# Fitting an antibody to the helices and loops of VapC

A lysine on a loop of ribonuclease VapC marked one edge of the site, where the starting antibody Fv held it through backbone hydrogen bonds. Beside it lay a mostly helical surface that mixed hydrophobic and charged side chains. Nothing was tested at the bench: all structures and all effects on binding came from a model's predictions.

Target sequence: MIFDTSFVIDVMAGETKAVEKLKEVIKNGEPEIVTAPTIFELFSGLAQSSKPELERKKILSALSRMTVWHLEAEAAERGGEVDGLLIKSGNQIDPIDSMIAGIAFSKGEKILTRDKHFSKVAGLKTESW

Starting Fv: VH: EVQLLESGGGLVQPGGSLRLSCAASGFFEYFYPMSWVRQAPGKGLEWVSAIKGASGRAYYADSVKGRFTISRDNSKNTLYLQMNSLRDEDTAVYYCAKGKSSSSSNHLGDWGQGTLVTVSS VL: DIQMTQSPSSLSASVGDRVTITCQASQDNGDDVNWYQQRPGKAPKLLIFEDDNLQTGVPSRFSGSGSGTDFTFTISSLQPEDIATYYCQQDGAKTSTFGQGTKLEIK

A model of the two together, with the target as the first chain:
Amino acid sequence: MIFDTSFVIDVMAGETKAVEKLKEVIKNGEPEIVTAPTIFELFSGLAQSSKPELERKKILSALSRMTVWHLEAEAAERGGEVDGLLIKSGNQIDPIDSMIAGIAFSKGEKILTRDKHFSKVAGLKTESW
Amino acid sequence: EVQLLESGGGLVQPGGSLRLSCAASGFFEYFYPMSWVRQAPGKGLEWVSAIKGASGRAYYADSVKGRFTISRDNSKNTLYLQMNSLRDEDTAVYYCAKGKSSSSSNHLGDWGQGTLVTVSS
Amino acid sequence: DIQMTQSPSSLSASVGDRVTITCQASQDNGDDVNWYQQRPGKAPKLLIFEDDNLQTGVPSRFSGSGSGTDFTFTISSLQPEDIATYYCQQDGAKTSTFGQGTKLEIK
């Protein structure tokens, strides 16, 4: 199960529903997957933080338990197609989320997200927490 | 535990301006949607504005578009509301509120105590 | 902006009663509805999010349901501490709208 950026942030901030969902994922034996685009987003935000040393430690601790999936050429192609079609239809989403969707399609994996804009991506499997 | 503290309220004449501030104390605050919600004396809640995502996309209720500007300084964990061209109907307690999730939804789990803005001639 | 029409505007009930409050959205945008409690002189408190999810620490006597344009908030057995004003909120991706509120009093 691919964790979207908001799930990772909510877990690190200690949000009860996110922490409970993470425990469920672990109990069910599902892989804890984070993507390189999510890592990019986390560190871009960290550079703007008022508490960078403490937040860096929390980010690195959370990532140490997860499998990292990368934006390979096939995933980038799929993500770019998703992004372009959404722009054309007036349903533009954050390019990072289009990249995550591309990785999900290339791997045949479900995204754990609360963001309803993923529902605009045809054929994408999602789960909420 | 997140704490939100509003400041900058006061008495102002119609047509005047005020800037409200909201200091946040938690971690990763700049990823969370933050909103201003107001409540006129004896009235219900009115959503005013929100800022979403680290990119800071701003949204406004129709009643305040063109007069109010929401912004956020992520290095200070501080949300702002610049209020211009104030009218009598803008008199309210202004709450700062934070989304309970860093997703783009507006379910507001953390609230400040509010700051009073009075617009009176 | 959409309109959220909340009913009733005020309500009196006895301890132990089942209380039902409704909200109707002016159009179906596929958006969720959240429910808030506000006690006199206090900031609002989130009770129910995304239609039917109970916020952590909120008693199980509170519940929400609904879809499309019609949403319902229920207190299964009213308690004295439930005296408050209750608000629904349409939770849009960009903007949001509160209902006008329901003032709940104990007989």

Residues are numbered sequentially along each chain, not by an antibody scheme, and antibody residues are labelled heavy or light. Each candidate carried a single replacement and was compared with the reference, the best design up to that point.

## The K51 loop and the acidic patch

The first candidate, heavy G26L in CDR-H1, was predicted to diminish binding sharply. In the reference, the backbone of heavy G26 hydrogen-bonded to target K51, as did that of its framework neighbor, heavy S25. With leucine in place, the complex could not be modelled reliably, so there were no new contacts to read. A bulky side chain may have been hard to accommodate where the backbone approached the target so closely.

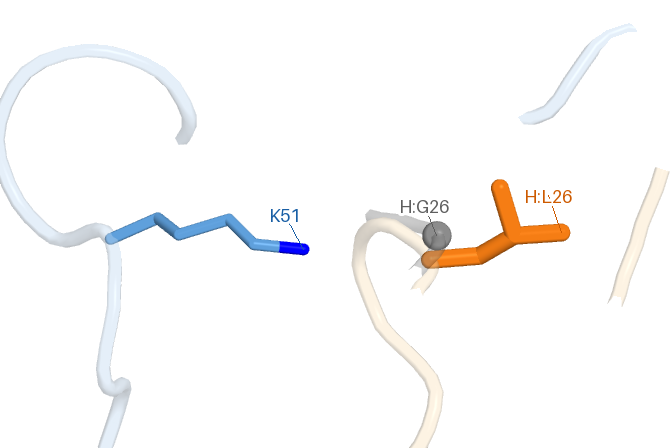
Heavy G26L near target K51, with the old side chain gray, the new one orange and target residues blue. Dashes in these pictures mark polar contacts in a single prediction; the discussion ignores those that don't recur across predictions.

Heavy G26R also had a strongly negative predicted effect. Again no dependable pose emerged in place of the one with the bond to target K51. Arginine could have been repelled by that lysine, but since uncharged leucine had fared similarly, size was the simpler inference. The starting design remained the reference.

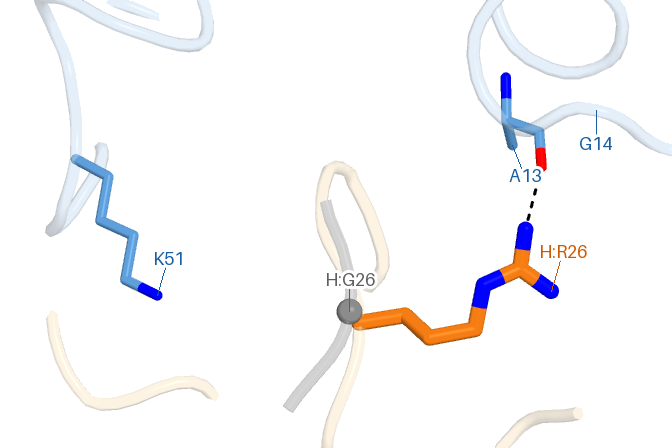
Heavy G26R with target A13, G14 and K51.

In CDR-H2, heavy A54R was predicted to boost binding. The alanine had only grazed target Q48, whereas the arginine packed against target T5 and formed salt bridges with target E41 and D97. Its long side chain ends in a positively charged guanidinium group that can serve more than one carboxylate, which probably suited this acidic patch. A nearly idle position had gained partners, and the candidate became the reference.

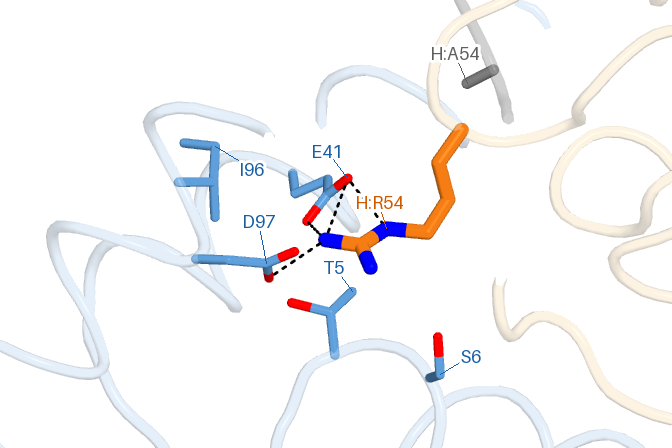
Heavy A54R with target T5, S6, E41, I96 and D97.

## The helical face and the basic rim

The candidate with heavy F28S, in CDR-H1, was inferior by the score. The phenylalanine had nestled among target M12, A13, E55, K58 and I59, while its backbone hydrogen-bonded to E55. Serine made no lasting contact. Heavy S25, G26 and F27 also lost their hold on target K51, suggesting that the ring helped to position the whole stretch. Heavy Y30 gained packing on target Q48 and light G30 a backbone hydrogen bond to target K116, but these evidently did not compensate.

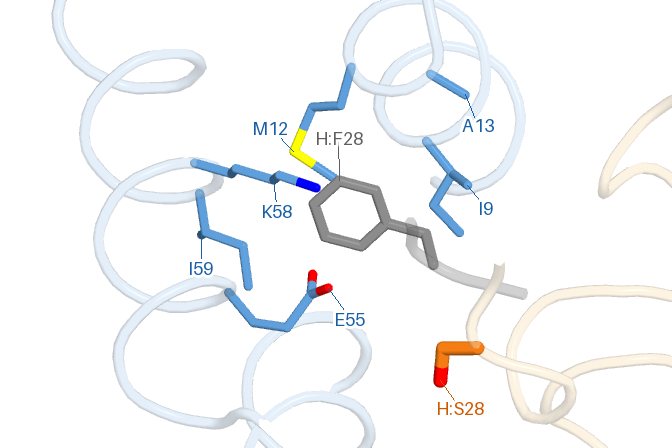
Heavy F28S with target I9, M12, A13, E55, K58 and I59.

Light D32E, in CDR-L1, left predicted binding essentially unchanged. The aspartate had formed a salt bridge with target K116. Glutamate, longer by a methylene, kept the bridge and added packing against the lysine, while heavy F28 lost touch with target A13. A flexible lysine can plausibly meet either acid, and the replacement was not carried forward.

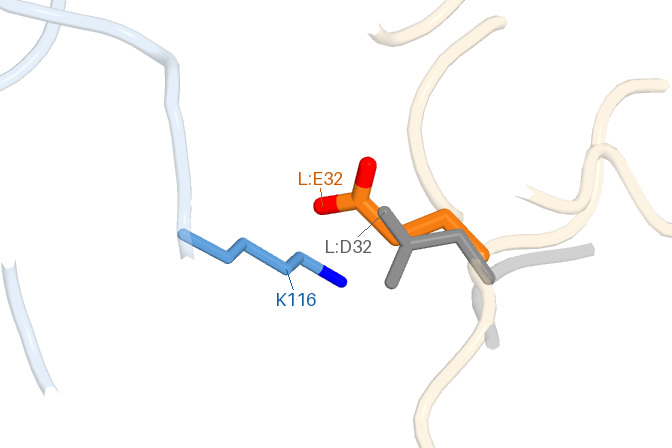
Light D32E beside target K116.

For heavy S101K in CDR-H3, the predicted effect was negative. The serine had hydrogen-bonded to target D10. A lysine might seem a natural partner for that aspartate, but it instead lay against target R114, bringing like charges together. The heavy F28 contact with target A13 was also missing. Exchanging a short hydrogen bond for likely repulsion would account for the result, and the serine stayed.

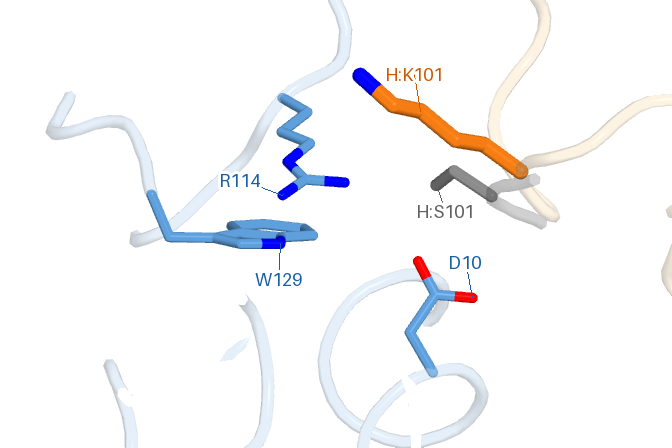
Heavy S101K with target D10, R114 and W129.

Heavy F31L, back in CDR-H1, was predicted to diminish binding. The phenylalanine had covered target I9, E41, L42 and G45; leucine reached only I9. Heavy Y30 picked up a hydrogen bond to the backbone of target G45, but heavy N74 lost its bond to target Q48, and heavy F28 its packing on target A13. A glycine leaves a helix surface open for a flat ring to lie on, so the smaller, branched leucine probably offered the wrong shape despite being hydrophobic.

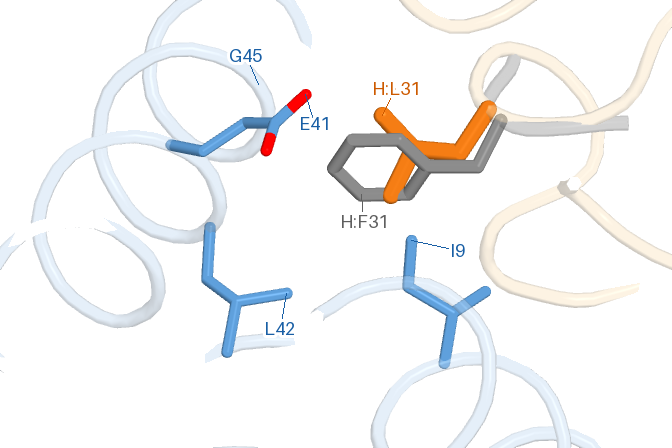
Heavy F31L with target I9, E41, L42 and G45.

## The backbone contact at K51 and the tip of CDR-H3

Heavy G26A was about level with the reference by the score. Alanine preserved the backbone hydrogen bond to target K51. Elsewhere, heavy N77 gained a hydrogen bond to target S50 and light F49 packed on target R114, without a clear net benefit. Taken with the leucine and arginine candidates, this suggested that the position needed a small residue, though not necessarily glycine. The reference kept its glycine.

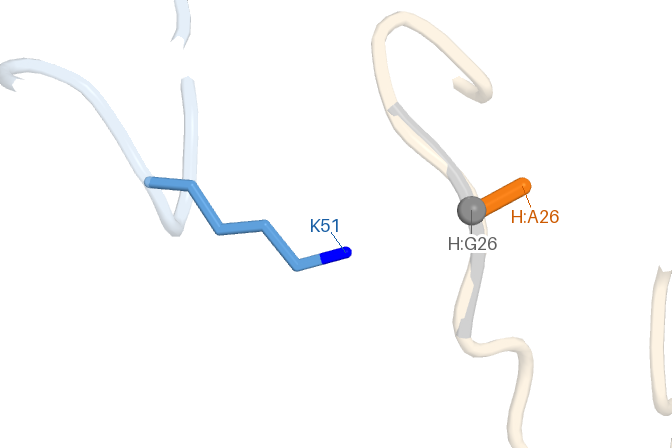
Heavy G26A near target K51.

The predicted effect of heavy S103A, in CDR-H3, was positive. Serine had made only glancing contact with target S6 and R114, while alanine packed against R114. Removing a hydroxyl that had no steady partner on the target may have lowered the cost of shedding water at the interface, although so modest a change in contacts left the reason uncertain. This candidate, which retained heavy A54R, became the reference.

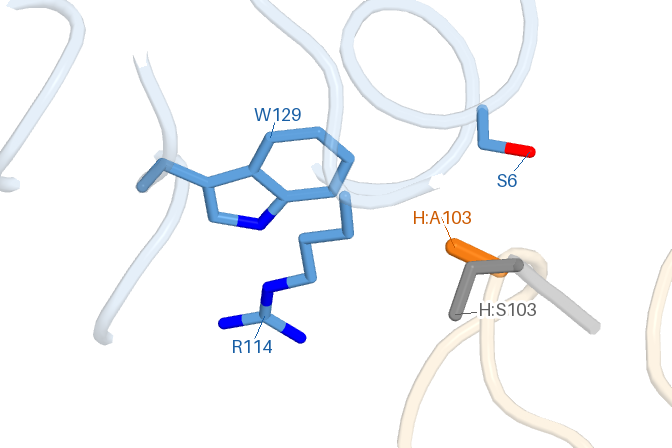
Heavy S103A with target S6, R114 and W129.

## The surface around E55

With heavy F28W, the candidate was far inferior by the score. Like phenylalanine, tryptophan packed on target M12, E55 and I59, but it touched L46 in place of K58, and a side-chain hydrogen bond to E55 replaced the backbone one. Light N53 gained a hydrogen bond to target K17. Meanwhile heavy S25, G26 and F27 all let go of target K51, just as they had with serine. The larger ring apparently found contacts of its own at the expense of its neighbors' placement, and it was not kept.

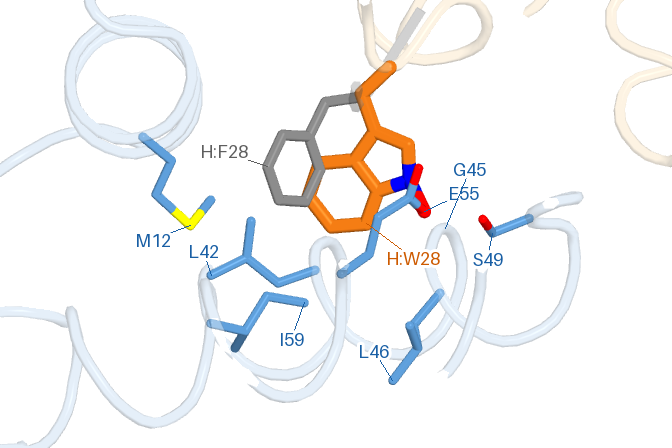
Heavy F28W with target M12, L42, G45, L46, S49, E55 and I59.

Heavy Y30Q, in CDR-H1, proved superior by the score. Tyrosine had packed on target G45, S49 and E55 and hydrogen-bonded to E55. Glutamine kept that bond and the packing on G45 and S49, and added a hydrogen bond to the G45 backbone. Its flexible amide seemed well suited to linking these polar groups.

The surrounding contacts shifted too. Heavy N77 bonded to target S50, and the heavy A103 backbone to target S6. Packing was lost between heavy F27 and target E55, heavy F31 and target E41, and heavy A103 and target R114. The gain therefore could not be assigned to any one bond. Heavy Y30Q joined the two earlier replacements in the new reference.

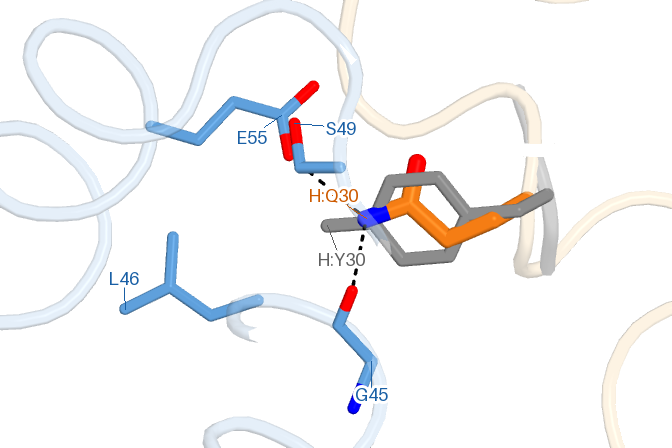
Heavy Y30Q with target G45, L46, S49 and E55.

Heavy F28R was predicted to diminish binding greatly. Phenylalanine had been packing on target M12, A13, E55, K58 and I59, and the arginine candidate gave no trustworthy pose to compare with it. Although target E55 offered an opposite charge, a guanidinium group was probably a poor match for the methionine and isoleucine, with target K58 also close by. Smaller, larger and charged side chains had all fallen short here, pointing to a close fit for phenylalanine.

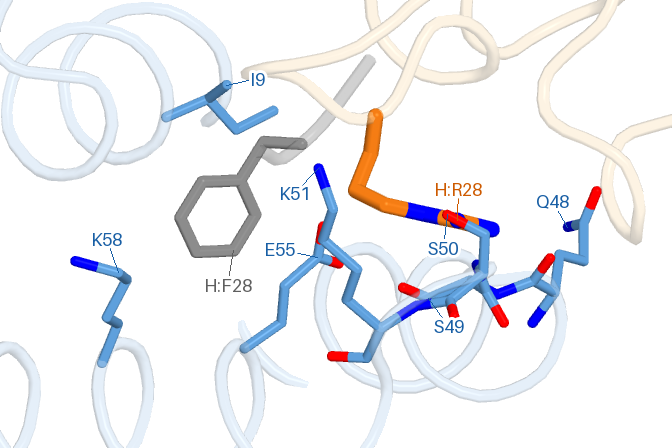
Heavy F28R, laid onto the earlier design's pose, with target I9, Q48, S49, S50, K51, E55 and K58.

## The D10 helix and K116

The predicted effect of heavy Y32F, in CDR-H1, was neutral. Tyrosine had packed on target I9 and A13 and hydrogen-bonded to target D10. Phenylalanine retained the packing but had no hydroxyl to make the bond. That bond thus appeared to add little, perhaps because heavy S101 and S102 already engaged the same aspartate. The reference was unchanged.

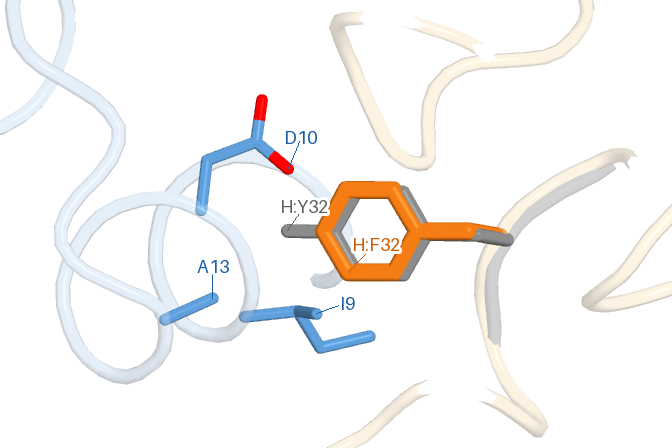
Heavy Y32F with target I9, D10 and A13.

Light D32Q was predicted neither to boost nor to diminish binding appreciably. The salt bridge to target K116 gave way to simple packing against the lysine. Since aspartate, glutamate and uncharged glutamine all fared alike, the charge pair probably contributed little, as often happens when water competes for both partners. The aspartate was retained.

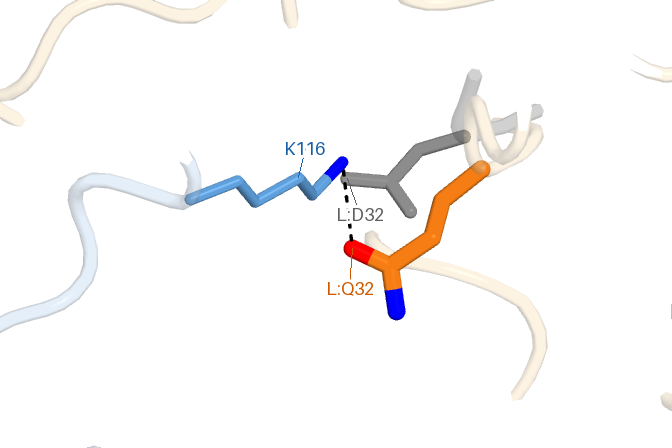
Light D32Q beside target K116.

Heavy Y32L had a large negative predicted effect. Leucine kept none of the tyrosine's contacts with target I9, D10 and A13. Heavy S102 gained packing on target S6, and heavy A103 on target R114, but heavy A103 lost its backbone bond to S6. Heavy S25 also lost its bond to target K51, and light T56 its packing on target T16. Set beside the phenylalanine candidate, this implied that the aromatic ring mattered much more than the hydroxyl, possibly by steadying the antibody against the helix.

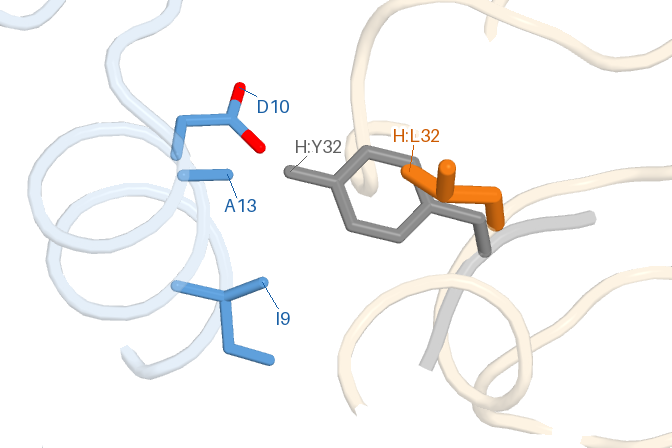
Heavy Y32L with target I9, D10 and A13.

## What VapC asks of a binder

The best design combined heavy Y30Q, A54R and S103A. It was far superior to the starting Fv by the score, and its interface was predicted with confidence.

Final Fv: VH: EVQLLESGGGLVQPGGSLRLSCAASGFFEQFYPMSWVRQAPGKGLEWVSAIKGRSGRAYYADSVKGRFTISRDNSKNTLYLQMNSLRDEDTAVYYCAKGKSSASSNHLGDWGQGTLVTVSS VL: DIQMTQSPSSLSASVGDRVTITCQASQDNGDDVNWYQQRPGKAPKLLIFEDDNLQTGVPSRFSGSGSGTDFTFTISSLQPEDIATYYCQQDGAKTSTFGQGTKLEIK

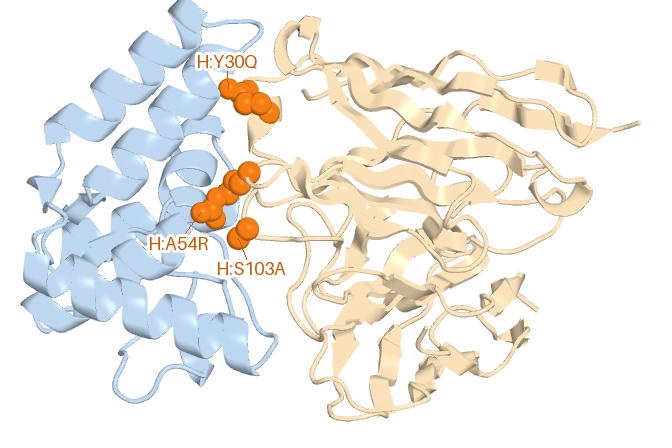
The whole final complex, with the target pale blue, the antibody pale orange and the side chains that differ from the start as orange spheres.

The predictions favored an interface carried mainly by the heavy chain, with aromatic rings in CDR-H1 lying on the target's helices. They preferred phenylalanine at heavy 28 against target M12, K58 and I59, phenylalanine at heavy 31 over target I9, L42 and G45, and either tyrosine or phenylalanine at heavy 32 against target I9 and A13.

Around those rings, they favored glutamine at heavy 30 between target G45 and E55, and arginine at heavy 54 for target E41 and D97. Small residues suited the close approaches: glycine or alanine at heavy 26 by target K51, serine at heavy 101 by target D10, and alanine at heavy 103 near target S6. Light 32 was tolerant, with or without a charge facing target K116.

The changes to avoid, by these predictions, were bulk at heavy 26, serine, tryptophan or arginine at heavy 28, leucine in place of the rings at heavy 31 and 32, and a lysine at heavy 101 that brought positive charge beside target R114.